# Mutating a helical minibinder against biotin carboxyl carrier protein

A lysine in an Ala-Met-Lys sequence is the signature residue of this target, the bacterial biotin carboxyl carrier protein of acetyl-CoA carboxylase, which carries biotin on that side chain. The structures and outcomes below all came from computational prediction, and no binding was measured.

Target sequence: MWATPVAEGKTINSPIVGVFYAAPSPDSNPYVSVGQKISKGDTICIVEAMKCMNEIQSELDGEVTEVLVKDGDLVEYGQPLFRVK

Starting binder sequence: SRLWGRPRTRRALRRYVRAVRANGEHEAADEIERSMAGAERDMVRFVQILNRAAERILRRHGGELDATVIEVERLRDDVIDAMLAWWPARLAAR

The 94-residue binder was modelled against the target's Lys51 loop, the nearby strand residues Tyr21, Ile46, Glu48, Cys52 and Met53, and a second loop running from Ala23 to Ser28. Each variant was compared with the template, the best design available at that point. All mutations were made in the binder.

## M83R

Met83, in helix 4 of the binder, had no consistent contact with the target. Arginine here was predicted to be severely damaging, and the variant could not be placed reliably on the target. The contacts offered no explanation, although a charge in place of a hydrophobic side chain may have disturbed the binder's own packing.

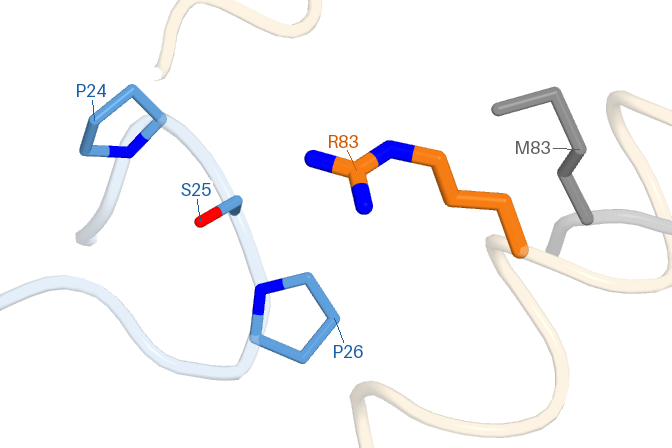
M83R with target Pro24, Ser25 and Pro26, showing the old side chain in gray, the new one in orange and the target's residues in blue. The close-ups each come from a single predicted structure, whose polar contacts are dashed; the text follows the consensus of the predictions, so the two can differ.

## L84K

The next residue in helix 4, Leu84, lay against the target's Glu48 and Met53. The lysine variant underperformed in silico and gave no dependable binding geometry. Lysine might in principle have paired with Glu48, but it was probably a poor substitute for leucine's compact, nonpolar shape beside Met53.

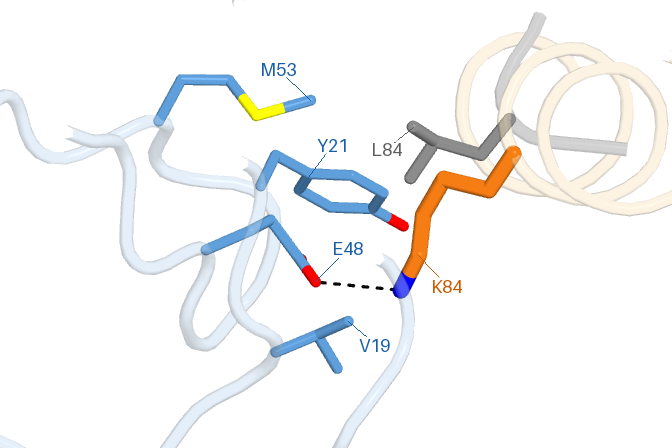
L84K with target Val19, Tyr21, Glu48 and Met53.

## N51R

The binder's Asn51, in helix 3, only grazed the target's Lys51. Replacing it with arginine was predicted to be advantageous. Arg51 hydrogen-bonded to the backbone of target Lys51 and rested against Cys52, suggesting that its length let it span a gap that asparagine could not. N51R became the template.

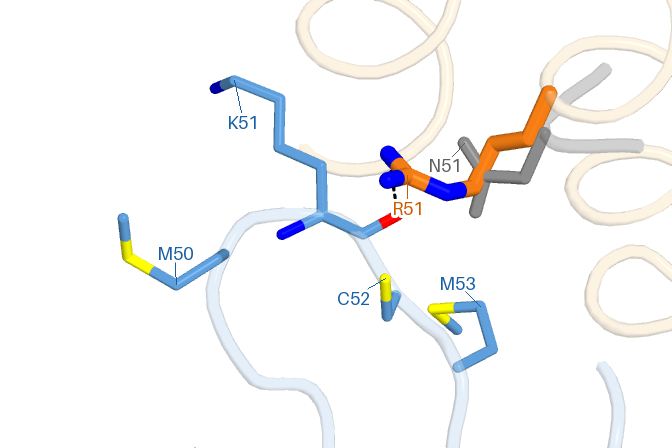
N51R with target Met50, Lys51, Cys52 and Met53.

## D77Y

Asp77, in helix 4, sat against the target's Lys51. With tyrosine in its place, the design underperformed in silico. Tyr77 still touched the lysine, but binder Arg51 lost both its hydrogen bond and its contact with Cys52. The bulky ring may have shifted how the binder met this loop.

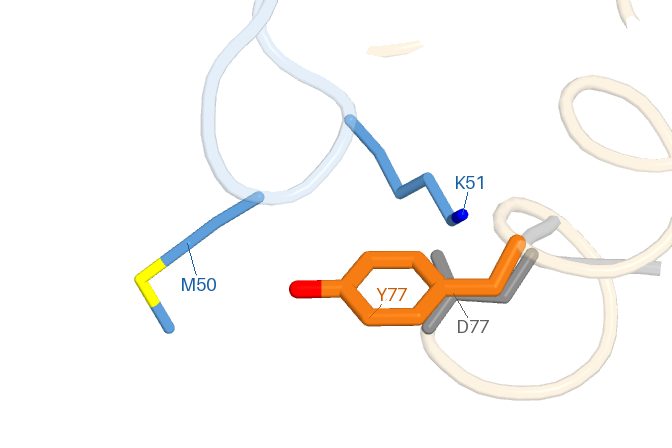
D77Y with target Met50 and Lys51.

## M43H

Met43, in helix 3, formed a main-chain hydrogen bond with the target's Pro24 and packed against Ser25 and Pro26. Histidine was predicted to be damaging. It kept all of these contacts, yet binder Arg51 lost its hydrogen bond. The rigid, more polar ring perhaps altered the seating of the helix that carries both residues.

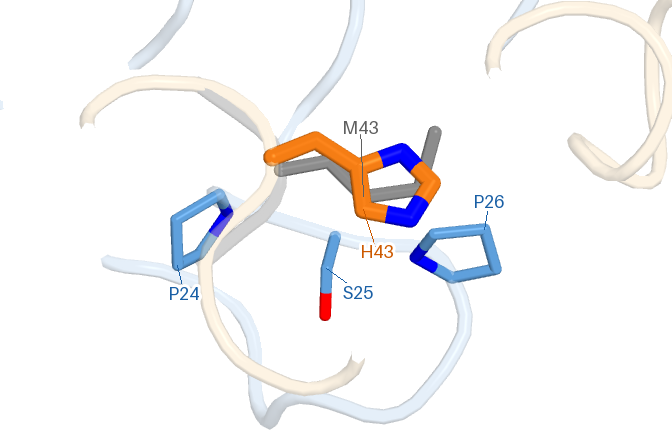
M43H with target Pro24, Ser25 and Pro26.

## M43Q

Glutamine was also tried in place of Met43, against the same Pro24 to Pro26 stretch of the target. This variant underperformed by a wide margin in silico. Gln43 retained the main-chain bond and the Ser25 contact but no longer reached Pro26. Since histidine had kept that contact and also done poorly, a likelier shared cause was the loss of methionine's nonpolar character.

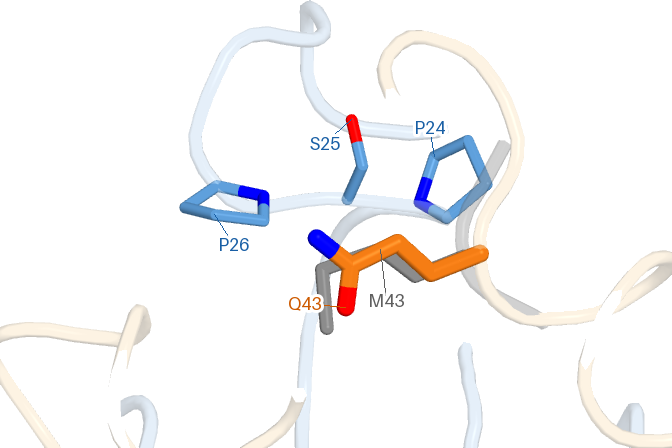
M43Q with target Pro24, Ser25 and Pro26.

## W87F

Trp87, in helix 4, covered the target's Tyr21 and the loop from Ala23 to Pro26. The change to phenylalanine was predicted to be highly damaging, and no trustworthy complex emerged. Although still aromatic, the smaller ring presumably could not cover so broad a surface.

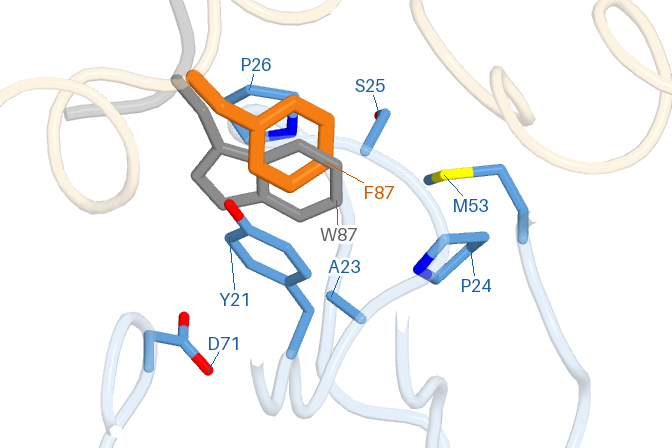
W87F with target Tyr21, Ala23 to Pro26, Met53 and Asp71.

## D77N

Exchanging Asp77 for asparagine removed a negative charge next to the target's Lys51 while preserving the side chain's shape. The mutation was predicted to be tolerated, with no clear gain, and was not carried forward. Asn77 only brushed the lysine, and binder Leu91 gained a contact with target Pro26. The charge at position 77 therefore seemed dispensable.

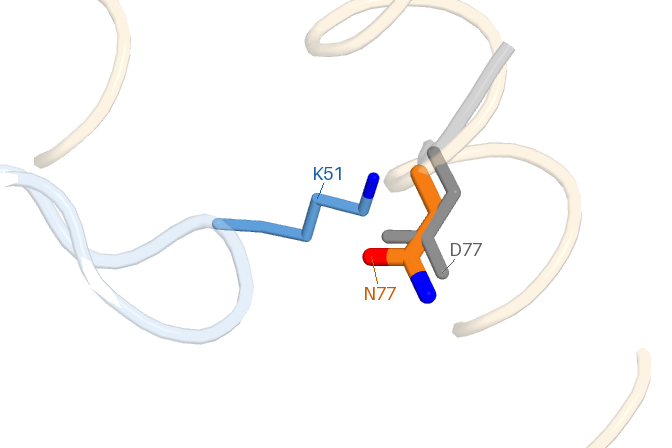
D77N with target Lys51.

## W87M

Methionine was substituted for Trp87, which spanned the target's Tyr21 and Ala23 to Pro26. In silico, the variant fell far below the template, and its placement on the target was uncertain. A flexible hydrophobic chain apparently could not stand in for the wide, flat indole.

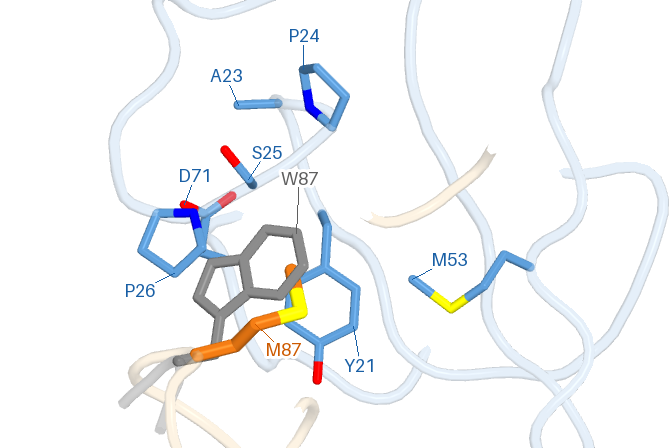
W87M with target Tyr21, Ala23 to Pro26, Met53 and Asp71.

## R41V

In the template, Arg41 of helix 2 lay only lightly against the target's Pro24, Ser25 and Ser28. Valine was predicted to be damaging. It scarcely met Ser25, and the interface rearranged. Binder Glu40 lost its backbone bond to Ser25, and Val44 lost its bond and packing with Pro24.

New hydrogen bonds from binder Ser1 to target Asp27 and from Trp87 to Asp71, along with packing of Leu84 on Tyr21, did not compensate. Valine's branched side chain, which is less suited to helices, may have distorted the backbone that read the target's loop.

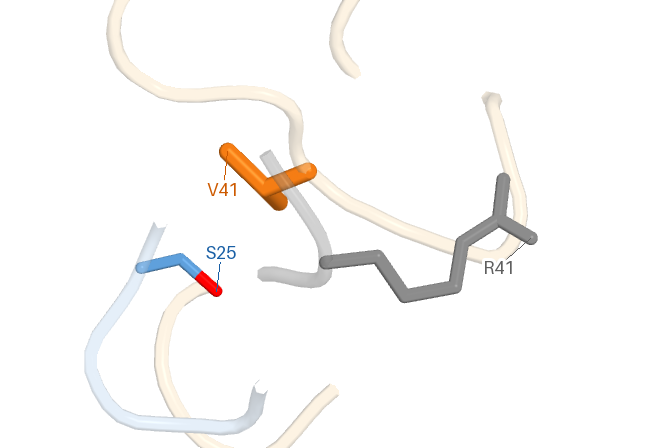
R41V with target Ser25.

## D77S

Asp77, beside the target's Lys51, was shortened to serine. The result underperformed in silico. Ser77 did hydrogen-bond to the lysine, but binder Arg51 lost its hold on the Lys51 backbone and on Cys52, just as it had with tyrosine. Taken with the tolerated asparagine, this suggested that an aspartate-sized residue helped keep the loop in register with Arg51.

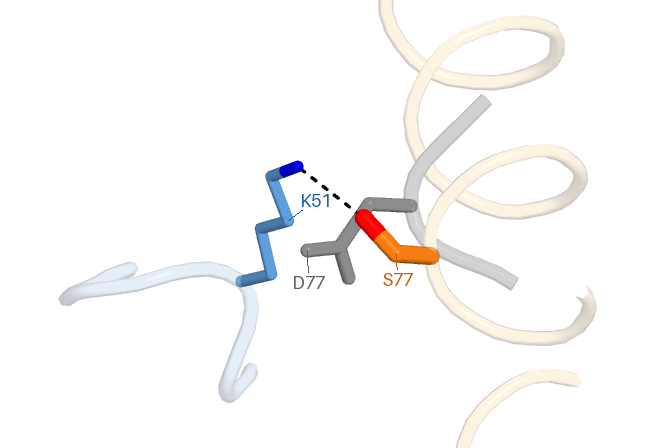
D77S with target Lys51.

## R51V

The binder's Arg51, which bonded to the backbone of target Lys51 and touched Cys52, was changed to valine. The predicted damage was large. Val51 made only glancing contact with the lysine, and binder Leu84 came away from target Glu48. Valine probably failed to replace arginine because it has neither the reach nor a side-chain hydrogen-bond donor.

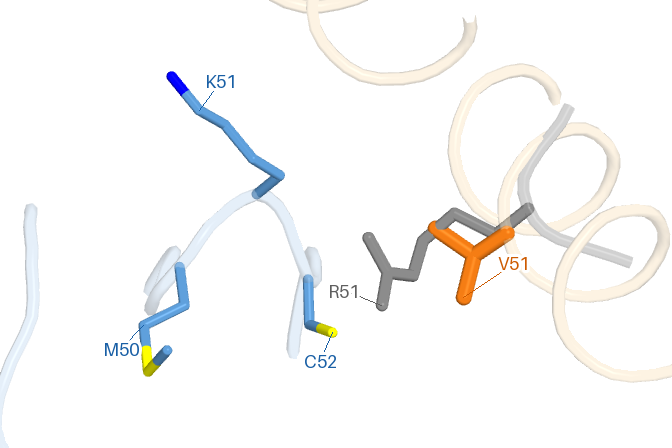
R51V with target Met50, Lys51 and Cys52.

## D81W

Asp81, in helix 4, formed a salt bridge with the target's Lys51. The tryptophan variant underperformed heavily in silico. Its ring lay against the lysine but could not pair with the charge. Unlike the acid at position 77, this one appeared important, although the added bulk may also have contributed.

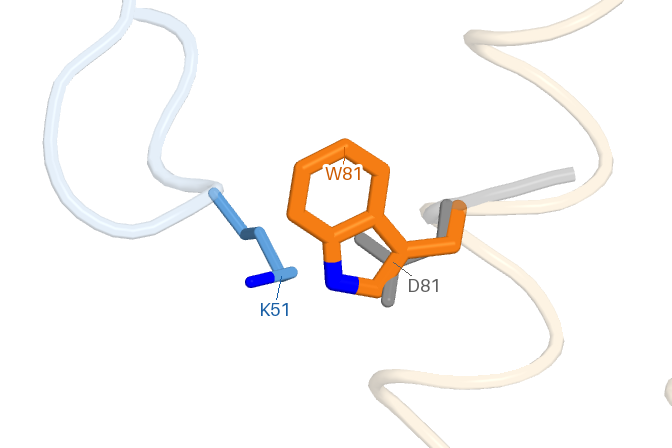
D81W with target Lys51.

## R51Y

Tyrosine was next placed at binder position 51, where arginine had engaged the target's Lys51 backbone and Cys52. This mutation was predicted to be damaging, though less so than valine. Tyr51 preserved the Cys52 contact without the hydrogen bond. The series suggested that reaching Cys52 supplied part of arginine's benefit and bonding to the backbone supplied more.

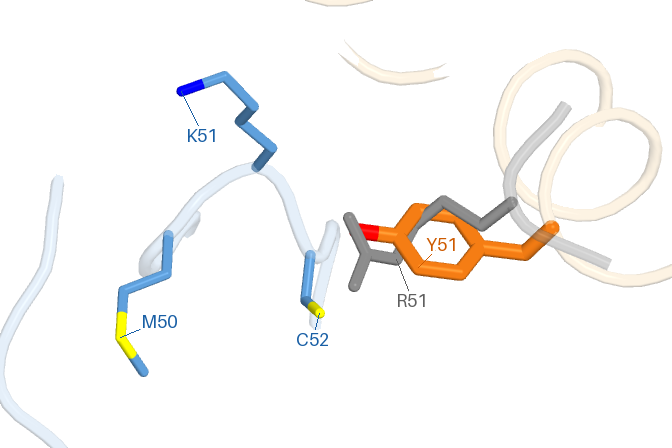
R51Y with target Met50, Lys51 and Cys52.

## P88H

Pro88, in helix 4, made no lasting contact with the target. The histidine variant strongly outperformed the template in silico. His88 formed a hydrogen bond to the target's Tyr21, while binder Met43 gave up its contact with Pro26. The new bond probably helped, and removing a proline may also have relaxed the helix beside Trp87, but the two effects could not be separated. N51R/P88H became the template.

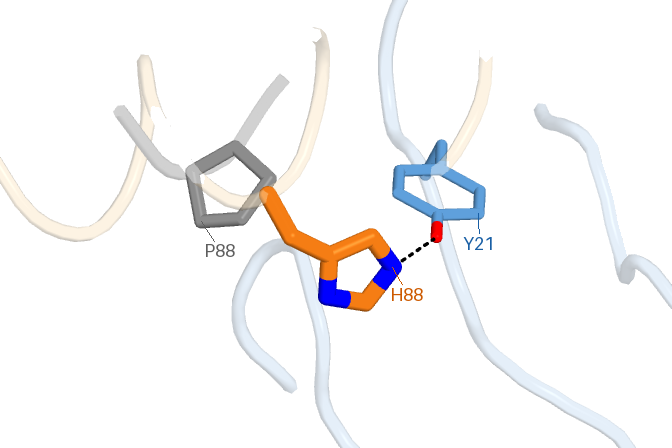
P88H with target Tyr21.

## L84M

In this template, Leu84 was only loosely in touch with the target's Tyr21, Glu48 and Met53. Methionine was predicted to be damaging. It packed more fully against Tyr21 and Met53, but binder Asp81 lost its packing against target Lys51. As with lysine earlier, a longer, unbranched side chain seemed to fit less well than leucine, here despite closer local contact.

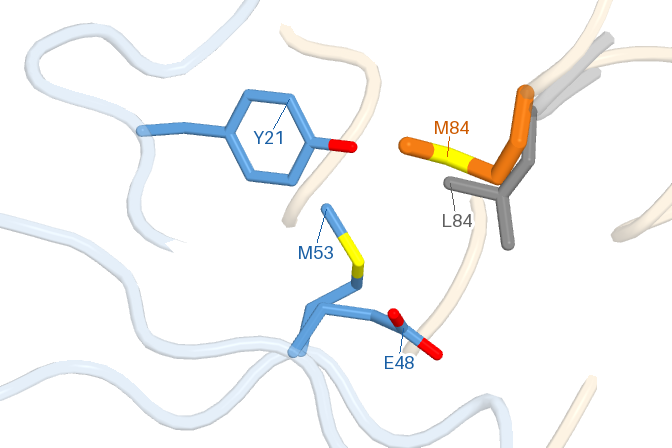
L84M with target Tyr21, Glu48 and Met53.

## W87F in the N51R/P88H template

Phenylalanine was retested at position 87, where tryptophan now lay across the target's Tyr21, Pro24, Ser25, Pro26 and Met53. It again underperformed badly in silico. Phe87 kept Tyr21, Ser25 and Pro26 but missed Pro24 and Met53. Binder Leu91 gained a contact with Tyr21, and Arg41 lost its backbone bond to Ser25. The full indole was apparently needed to bridge the proline-rich loop and Met53.

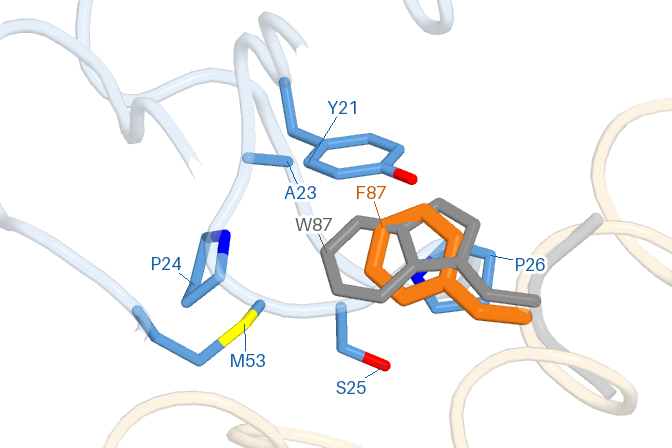
W87F with target Tyr21, Ala23 to Pro26 and Met53.

## E40D

Glu40, in helix 2, hydrogen-bonded through its backbone to the target's Ser25. Aspartate was predicted to be tolerated, performing about as well as the template, which was retained. Asp40 made the same bond, as might be expected of a contact that did not use the side chain.

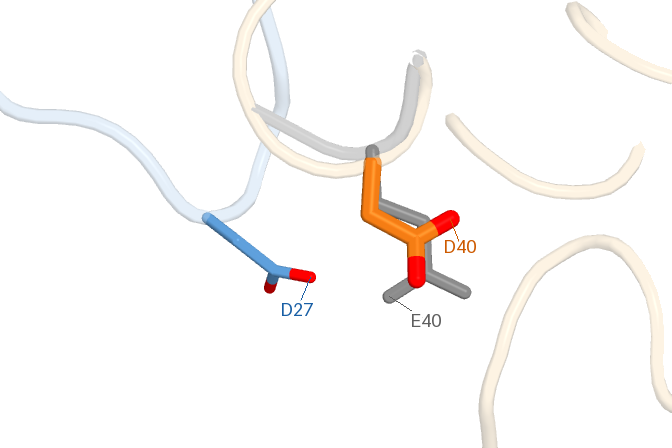
E40D with target Asp27.

## D42Y

Asp42, in the loop between helices 2 and 3, skimmed the target's Pro24 and Ser25. The tyrosine variant underperformed in silico. Its contacts were just as faint and did not account for the decline. Aspartate often stabilizes the start of a helix, and that role may have been lost.

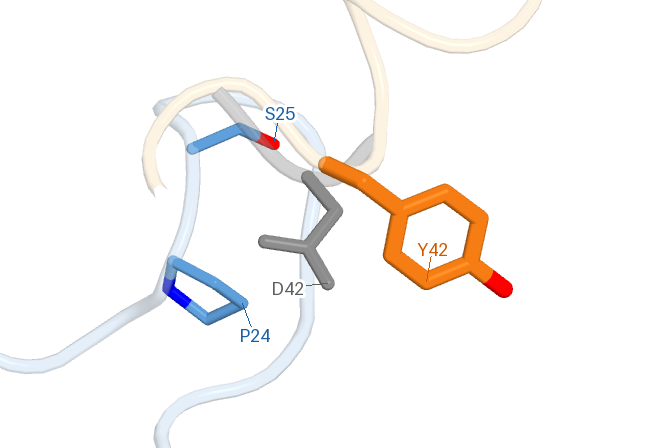
D42Y with target Pro24 and Ser25.

## The final design

The best design overall was N51R/P88H. It far outperformed the starting binder in silico, and its interface was predicted with confidence.

Final binder sequence: SRLWGRPRTRRALRRYVRAVRANGEHEAADEIERSMAGAERDMVRFVQILRRAAERILRRHGGELDATVIEVERLRDDVIDAMLAWWHARLAAR

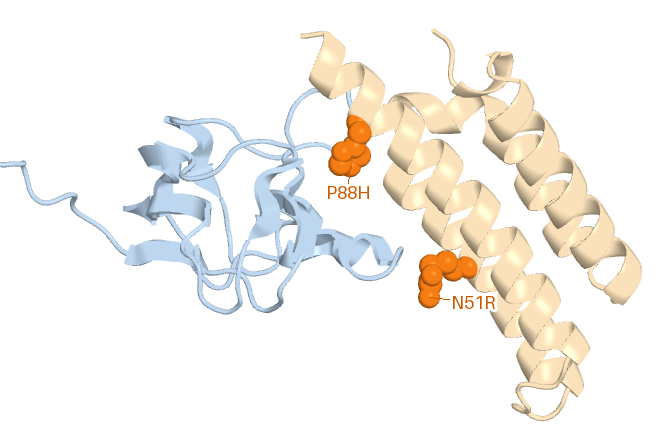
The final complex, with the target in pale blue, the binder in pale orange and the side chains that differ from the start as orange spheres.

## What the target wants from a binder

Around the target's Lys51, the predictions favored an acid at binder position 81 to pair with the charge, with Ile80 and an aspartate or asparagine at 77 alongside. Binder position 51 did best with arginine, a long hydrogen-bond donor able to reach the lysine's backbone while lying against Cys52.

On the nonpolar surface, they favored tryptophan at binder position 87, spanning the target's Tyr21, Pro24 to Pro26 and Met53. Next to it, histidine at 88 gave Tyr21 a hydrogen-bonding partner. Binder Val44 and Val47 also covered Met53, Trp86 and Arg90 met Pro26, and Arg90 paired with Asp27, although these positions were not varied.

The target's Pro24 to Ser28 loop was held largely through the backbone of binder residues 40, 41, 43 and 44. The models preferred to keep Arg41, Asp42 and Met43 there, while accepting either acid at 40.

The predictions argued against shrinking Trp87, making Met43 polar, charging Met83 or lengthening Leu84. They also disfavored trading the salt bridge at 81 for bulk, or accepting a new local contact at the cost of the established ones around the target's Lys51 and Pro24.